# A nanobody against a LytTR domain, one step at a time

The starting design is a 112-residue nanobody that sits against the helices and strands near the C-terminus of its target, a LytTR family DNA-binding domain-containing protein from Bacillaceae. All structures and outcomes here are model predictions, untested by experiment.

Target sequence: ATIPSMSGHRGATALKTKSLQKDDIFVERTGRSTTIVTTTGDIQTYQTLNELKGDLAEKDFIRSHRSFIINIHYIKNFSAYAKNSFIVSFEGTDKKAMMTKQQLEYFKKYYF

Starting nanobody: EVQLVESGGGLVQAGGSLRLSCVASGITSSGKFAAWYRQPPGNERDWVATILRGRTFYADSVKGRFTVSRDNAKNTLYLQMNSLEPEDTATYYCWDLFDEIWGQGTLVTVSS

Co-folded model of the target and the binder:
Amino acid sequence: ATIPSMSGHRGATALKTKSLQKDDIFVERTGRSTTIVTTTGDIQTYQTLNELKGDLAEKDFIRSHRSFIINIHYIKNFSAYAKNSFIVSFEGTDKKAMMTKQQLEYFKKYYF
Amino acid sequence: EVQLVESGGGLVQAGGSLRLSCVASGITSSGKFAAWYRQPPGNERDWVATILRGRTFYADSVKGRFTVSRDNAKNTLYLQMNSLEPEDTATYYCWDLFDEIWGQGTLVTVSS
């Protein structure tokens, strides 16, 4: 058939494969989708947070929460959210991420 | 024992300037991540400004009018407040990420 299988065109999903860049602000995993929030707009990918994190310069990004990776260079402030978690605000977007208390202690220890 | 002590508050007319100080006593904190918050009468505590590894960030309402800075030799955090407006009336608190402590606050009253 003329379009019996588009299996050879899975490149569109694979073309969403992205290495994190200096202008990526944070990453959020929601279900099976991953949103990379950037200074110029959002990018969607099916990559997991582990896949994205595994190729990073570790000094720029921290796995702040099971659903988030954040770029430390864009952090503007932390706000207490619950006993063991914080809301993280950023330069370049009004969107927020989360950081666990445990990861905040790691951030305090290794990034200062 | 660790304490943060704010000073420099007072009564000032609209359009005036004040410089707030926050001195850490009994602290080994670097002050590399410190912030100013304010609590207007009858309202919640709002973020004002952050200093993070030498970078500074401001709430939109104070950007261009307030400047946060730090004198590491004196272990003192400053907030220079210019072009003060009645809406800036609040008790101002400093906060230090590393010890997760607040100062006692200093009252700023801006009259019209």
């Amino acid at each position: 058939a003329t379009i019996p299988s588009m299996s050879g065109h899975r490149g569109a999903t694979a073309l969403k494969t992205k290495s994190l860049q200096k202008d990526d602000i944070f990453v959020e995993r929601t279900g099976r989708s991953t949103t990379i929030v950037t200074t110029t707009g959002d990018i969607q990918t099916y990559q997991t947070l582990n896949e994205l994190k595994g190729d990073l310069a570790e000094k720029d990004f921290i796995r702040s929460h099971r659903s988030f990776i954040i770029n430390i260079h864009y952090i503007k402030n932390f706000s207490a959210y619950a006993k063991n978690s914080f809301i993280v605000s950023f330069e370049g977007t009004d969107k927020k991420a989360m950081m666990t208390k445990q990861q905040l202690e790691y951030f305090k220890k290794y990034y200062f | 024992e660790v304490q943060l002590v704010e000073s420099g508050g007072g009564l000032v007319q609209a359009g005036g300037s004040l410089r707030l100080s926050c001195v850490a006593s009994g602290i080994t904190s670097s002050g590399k991540f410190a912030a100013w918050y304010r609590q207007p009468p009858g309202n919640e505590r709002d973020w004002v400004a952050t200093i993070l590894r030498g970078r500074t960030f401001y709430a939109d309402s104070v950007k261009g009018r307030f400047t946060v800075s730090r004198d590491n030799a004196k272990n003192t955090l400053y907030l220079q407040m210019n072009s003060l407006e009645p809406e800036d009336t609040a008790t101002y608190y400093c906060w230090d990420l590393f010890d997760e402590i607040w100062g006692q606050g200093t009252l700023v009253t801006v009259s019209s």

Numbering is sequential along each chain, with no antibody numbering scheme. The binder's framework residues Tyr37 and Trp47 meet the target's strand around Asn77. CDR1 and CDR2 gather around target Ile75 and Phe112, while CDR3 reaches the helix bearing Lys101 and Lys108.

## Step 1: G31L

The first replacement is at Gly31, a CDR1 residue with no steady target contact. Judged against the starting design, G31L confers improved predicted binding and becomes the running best. Leucine makes no lasting contact either, so the interface does not explain the gain, though the loop may become less flexible.

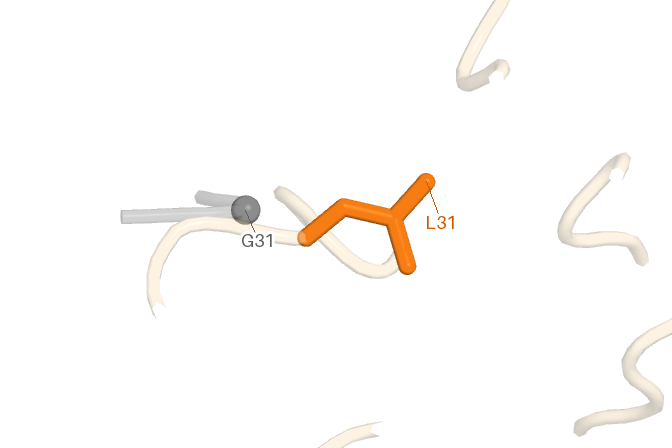
G31L, with no target residue near enough to draw; close-ups show old side chains in gray, new ones in orange and target residues in blue. The close-ups each come from a single predicted structure, whose polar contacts are dashed; the text follows the consensus of the predictions, so the two can differ.

## Step 2: F33R

Phe33 in CDR1 rests against target Ile75, Asn77, Phe78, Phe107 and Phe112. With F33R, predicted affinity falls sharply. The model cannot place the binder reliably, probably because this largely hydrophobic patch offers little to a buried charge.

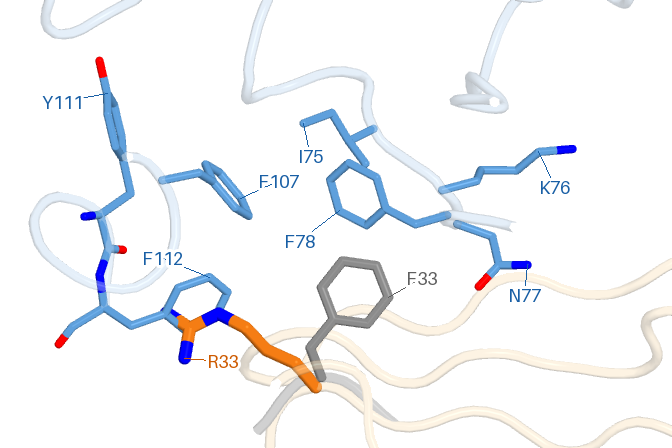
F33R laid onto the earlier design's pose, near target Ile75, Phe78, Phe107 and Phe112.

## Step 3: F57S and F98R

Phe57 in CDR2 touches target Lys76 and Glu91. Phe98 in CDR3 lies against target Lys108 and Phe112, its backbone hydrogen-bonded to Lys108. Together, F57S and F98R are predicted to leave binding about the same, and neither is kept.

Ser57 retains the Lys76 contact, and Arg98 only the backbone bond. Binder Tyr37 and Leu52 each lose a contact, but Lys63 gains a salt bridge to target Glu91 and Leu97 reaches target Phe107 and Phe112. The gains may offset the losses.

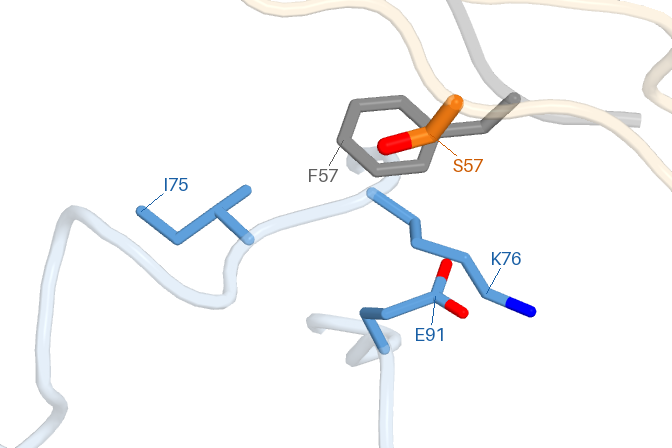
F57S beside target Ile75, Lys76 and Glu91.

## Step 4: R53G and E100T

Arg53 in CDR2 leans on target Phe112, while Glu100 in CDR3 forms salt bridges with target Lys101 and Lys108, close to the like-charged Glu105. Predicted affinity for R53G with E100T is far down, and no dependable pose emerges. Losing both salt bridges is a plausible cause, though glycine could also loosen CDR2.

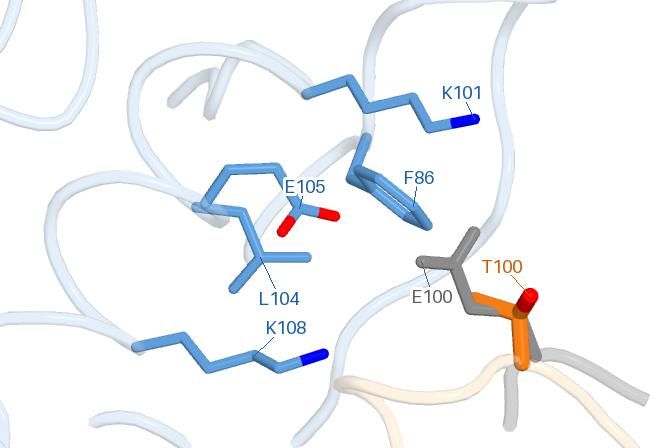
E100T near target Lys101, Glu105 and Lys108.

## Step 5: F33Y and F98L

Binder Phe33 covers the patch around target Phe78, and Phe98 contacts target Lys108 and Phe112. Compared with the running best, F33Y with F98L produces much looser predicted binding. The binder's placement becomes uncertain. Tyrosine's hydroxyl may lack a partner in the patch, but the two effects cannot be separated.

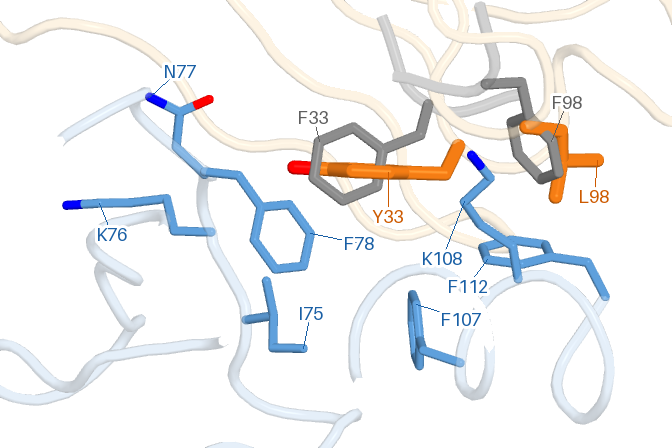
F33Y and F98L near target Ile75, Phe78, Lys108 and Phe112.

## Step 6: R53K

Binder Arg53 has one partner, target Phe112. R53K leaves predicted binding essentially unchanged and is set aside. Lysine keeps that contact and adds a hydrogen bond to the backbone of target Tyr111, which may be too exposed to water to count for much.

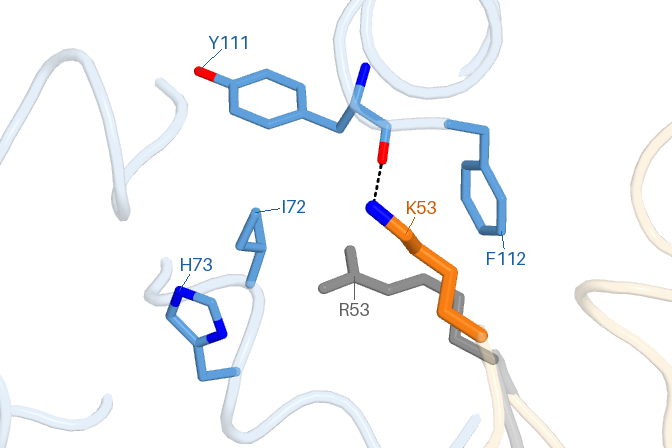
R53K beside target Tyr111 and Phe112.

## Step 7: F33N and F57M

Both of these binder rings touch the target, Phe33 at the hydrophobic patch and Phe57 at Lys76 and Glu91. F33N with F57M confers greatly diminished predicted binding, with no trustworthy pose. Small, polar asparagine is the likelier cause, since position 57 accepted serine in another pairing.

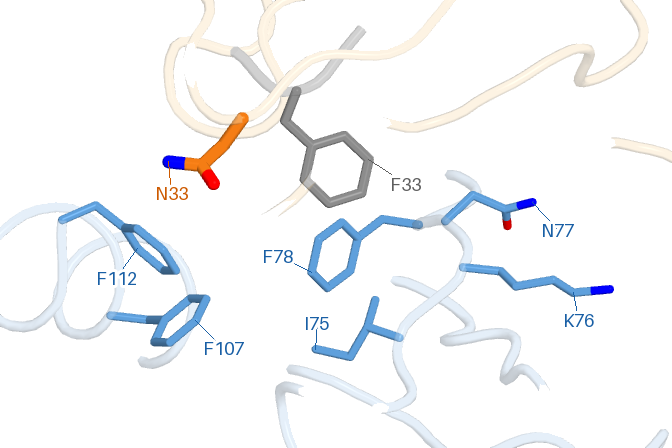
F33N near target Ile75, Phe78, Phe107 and Phe112.

## Step 8: L97G

Leu97 in CDR3 nestles against target Phe78, Leu104 and Lys108. When L97G alters the binder, its computed affinity drops steeply, and the model finds no convincing arrangement. Glycine presumably leaves a gap between the target's strand and helix while making the loop more mobile.

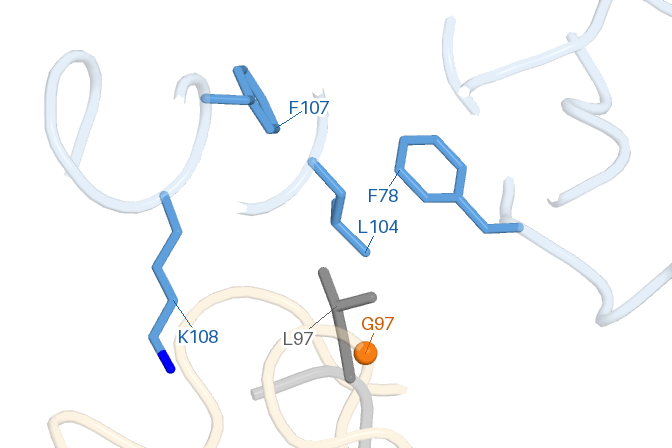
L97G amid target Phe78, Leu104, Phe107 and Lys108.

## Step 9: R53N

The running best still has Arg53 against target Phe112. R53N is predicted to make little difference to binding and is not carried forward. Asparagine touches both target Tyr111 and Phe112, suggesting that this position needs neither length nor positive charge.

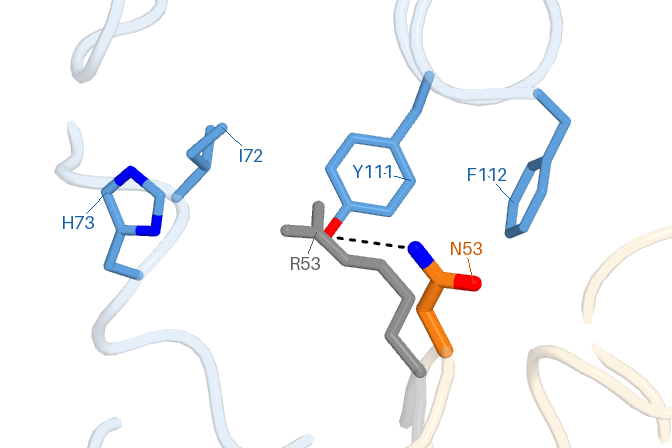
R53N beside target Tyr111 and Phe112.

## Step 10: F33W and L52N

Binder Phe33 spans target Ile75, Asn77, Phe78, Phe107 and Phe112, while Leu52 in CDR2 touches Ile75 and Phe112. Predicted affinity is up for F33W with L52N, and this design becomes the running best.

Trp33 lies along target residues 75 to 78 and hydrogen-bonds to the Ile75 backbone, while Asn52 bonds to the backbones of target Ile72 and Ile75. Binder Trp47 gains a bond to the target's Lys76 backbone, and Phe57 and Leu97 add packing. The pair seems to satisfy exposed backbone groups while keeping a ring on the patch.

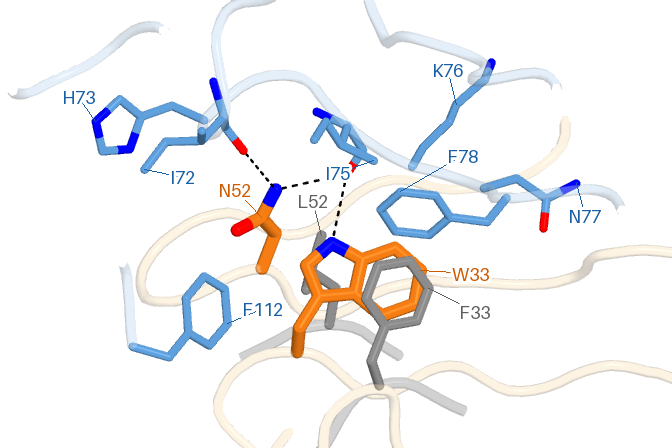
F33W and L52N near target Ile72, Ile75, Lys76, Asn77 and Phe78.

## Step 11: N52S and L97G

Binder Asn52 bonds to the target backbone at Ile72 and Ile75, and Leu97 now touches target Phe78 and Phe107. Against the running best, N52S with L97G gives far weaker predicted binding and no credible pose. L97G was already damaging alone, so this says little about serine.

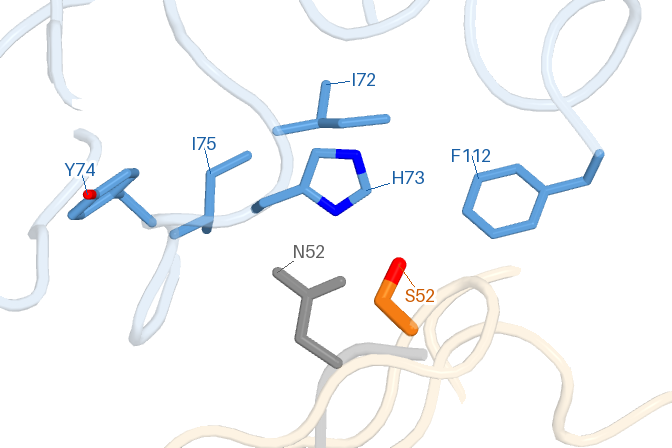
N52S near target Ile72, His73 and Ile75.

## Step 12: R55H

Arg55 in CDR2 rests on target His73. R55H leaves modelled binding about where it was, so arginine stays. Histidine keeps the contact, suggesting that either side chain can serve, although binder Trp33 loses its bond to the target's Ile75 backbone.

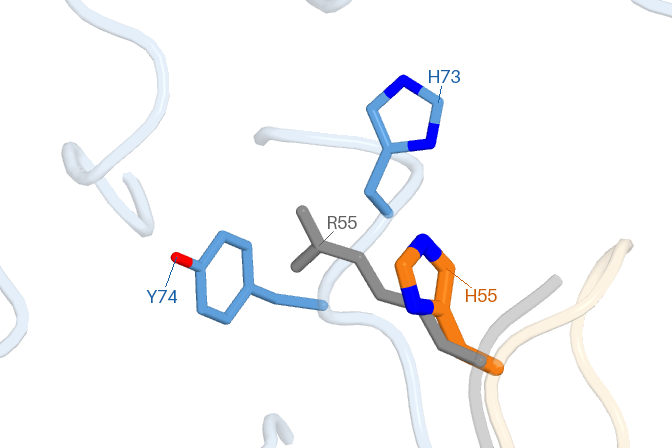
R55H beside target His73 and Tyr74.

## Step 13: N52I

Binder Asn52 holds two hydrogen bonds, to the backbones of target Ile72 and Ile75. Judged against the running best, N52I confers much weaker predicted binding.

Isoleucine touches Ile75, but its side chain can make neither bond. Binder Trp33 also loses its hydrogen bond and its contacts with target Lys76 and Asn77. New contacts from Trp33 to target Phe107 and from Tyr37 to the target's Phe78 backbone apparently cannot compensate. Asparagine may therefore both grip the target and help seat the tryptophan.

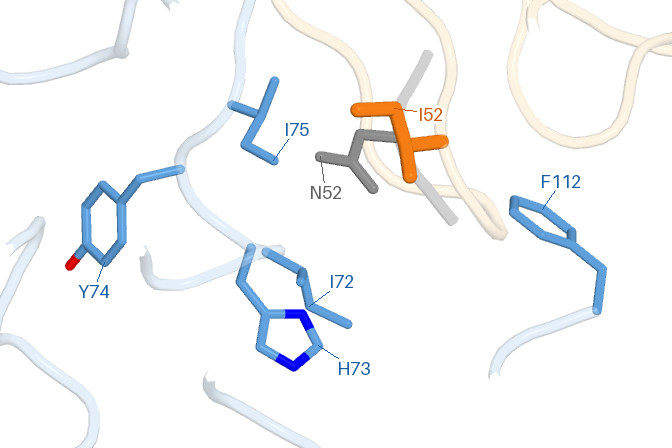
N52I near target Ile72, Ile75 and Phe112.

## Step 14: K32R and F98H

Lys32 in CDR1 touches target Phe112, and binder Phe98 lies against target Lys108 and Phe112. With K32R and F98H, predicted affinity rises, giving a new running best.

Both new residues touch Phe112, and binder Leu97 joins them. His98 gives up packing against Lys108 but bonds to it through its backbone. A snugger fit around the target's last residue may explain the gain, though neither replacement can be credited alone.

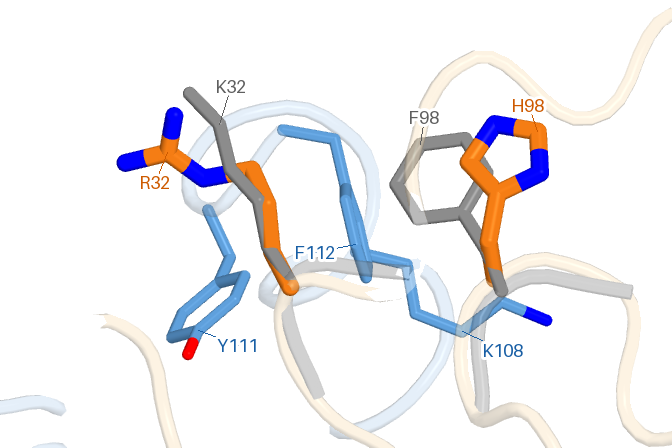
K32R and F98H near target Lys108, Tyr111 and Phe112.

## Step 15: W33F and N52L

Binder Trp33 and Asn52 share the hydrogen bonding to the target backbone at Ile72 and Ile75, and both now also contact target Tyr111. W33F with N52L, which restores the starting residues, is predicted to weaken binding greatly.

Phe33 returns to the hydrophobic patch and Leu52 touches target Ile75, but the pair's hydrogen bonds vanish. Binder Trp47 loses its bond too, and Phe57 loses packing, while Tyr37 gains one bond. Hydrophobic contact alone seems a poor substitute for the polar network.

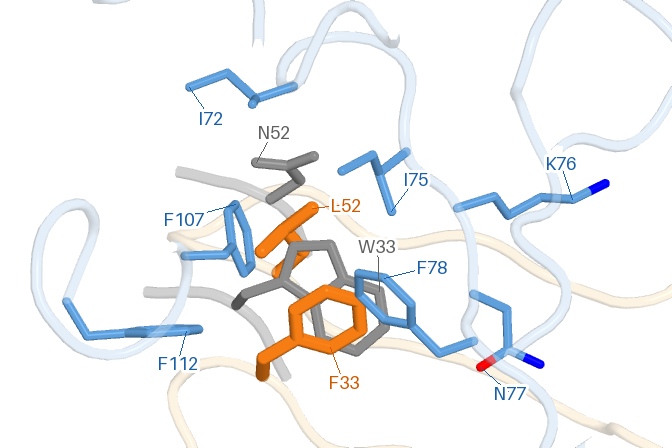
W33F and N52L near target Ile72, Ile75, Phe78 and Phe112.

## Step 16: T50E and R55L

Thr50 in CDR2 sits against target Lys76 and bonds to its backbone, while binder Arg55 touches target His73. Computed affinity is far lower with T50E and R55L, and the pose is unresolved. A longer, charged glutamate may fit badly against the strand, but leucine could contribute as well.

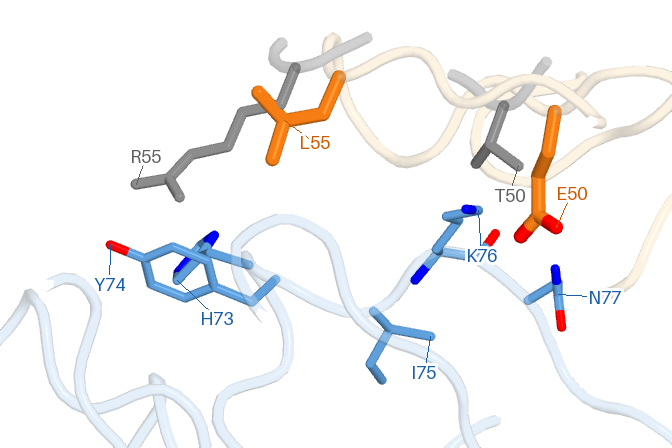
T50E and R55L near target His73, Lys76 and Asn77.

## The final design

The overall best comes from step 14 and carries G31L, K32R, F33W, L52N and F98H. It is predicted to bind far better than the start, with moderate confidence in the modelled interface.

Final nanobody: EVQLVESGGGLVQAGGSLRLSCVASGITSSLRWAAWYRQPPGNERDWVATINRGRTFYADSVKGRFTVSRDNAKNTLYLQMNSLEPEDTATYYCWDLHDEIWGQGTLVTVSS

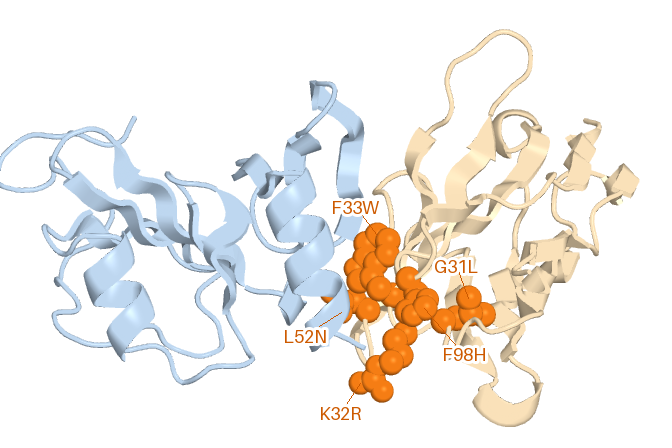
The final complex, with the target pale blue, the binder pale orange and side chains that differ from the start as orange spheres.

## What this target wants

The predictions favor a binder that hydrogen-bonds to the target backbone from Ile72 to Lys76 while covering the hydrophobic surface around Phe78, Phe107 and Phe112. Binder positions 33, 52 and 97 carry this interface, with a large aromatic hydrogen-bond donor such as tryptophan at 33, asparagine beside it at 52, and a hydrophobic side chain such as leucine at 97.

The favored design also has Leu31, and Arg32 with His98 around target Phe112. It retains Thr50 against the target's strand and Glu100 between two target lysines, though neither was tested alone. Binder positions 53 and 55 tolerate some polar alternatives.

The predictions argue against arginine at 33, glycine at 97 and a hydrophobic replacement for Asn52 in the tryptophan design. Tyrosine or asparagine at 33 and glutamate at 50 also look risky, on the weaker evidence of paired replacements.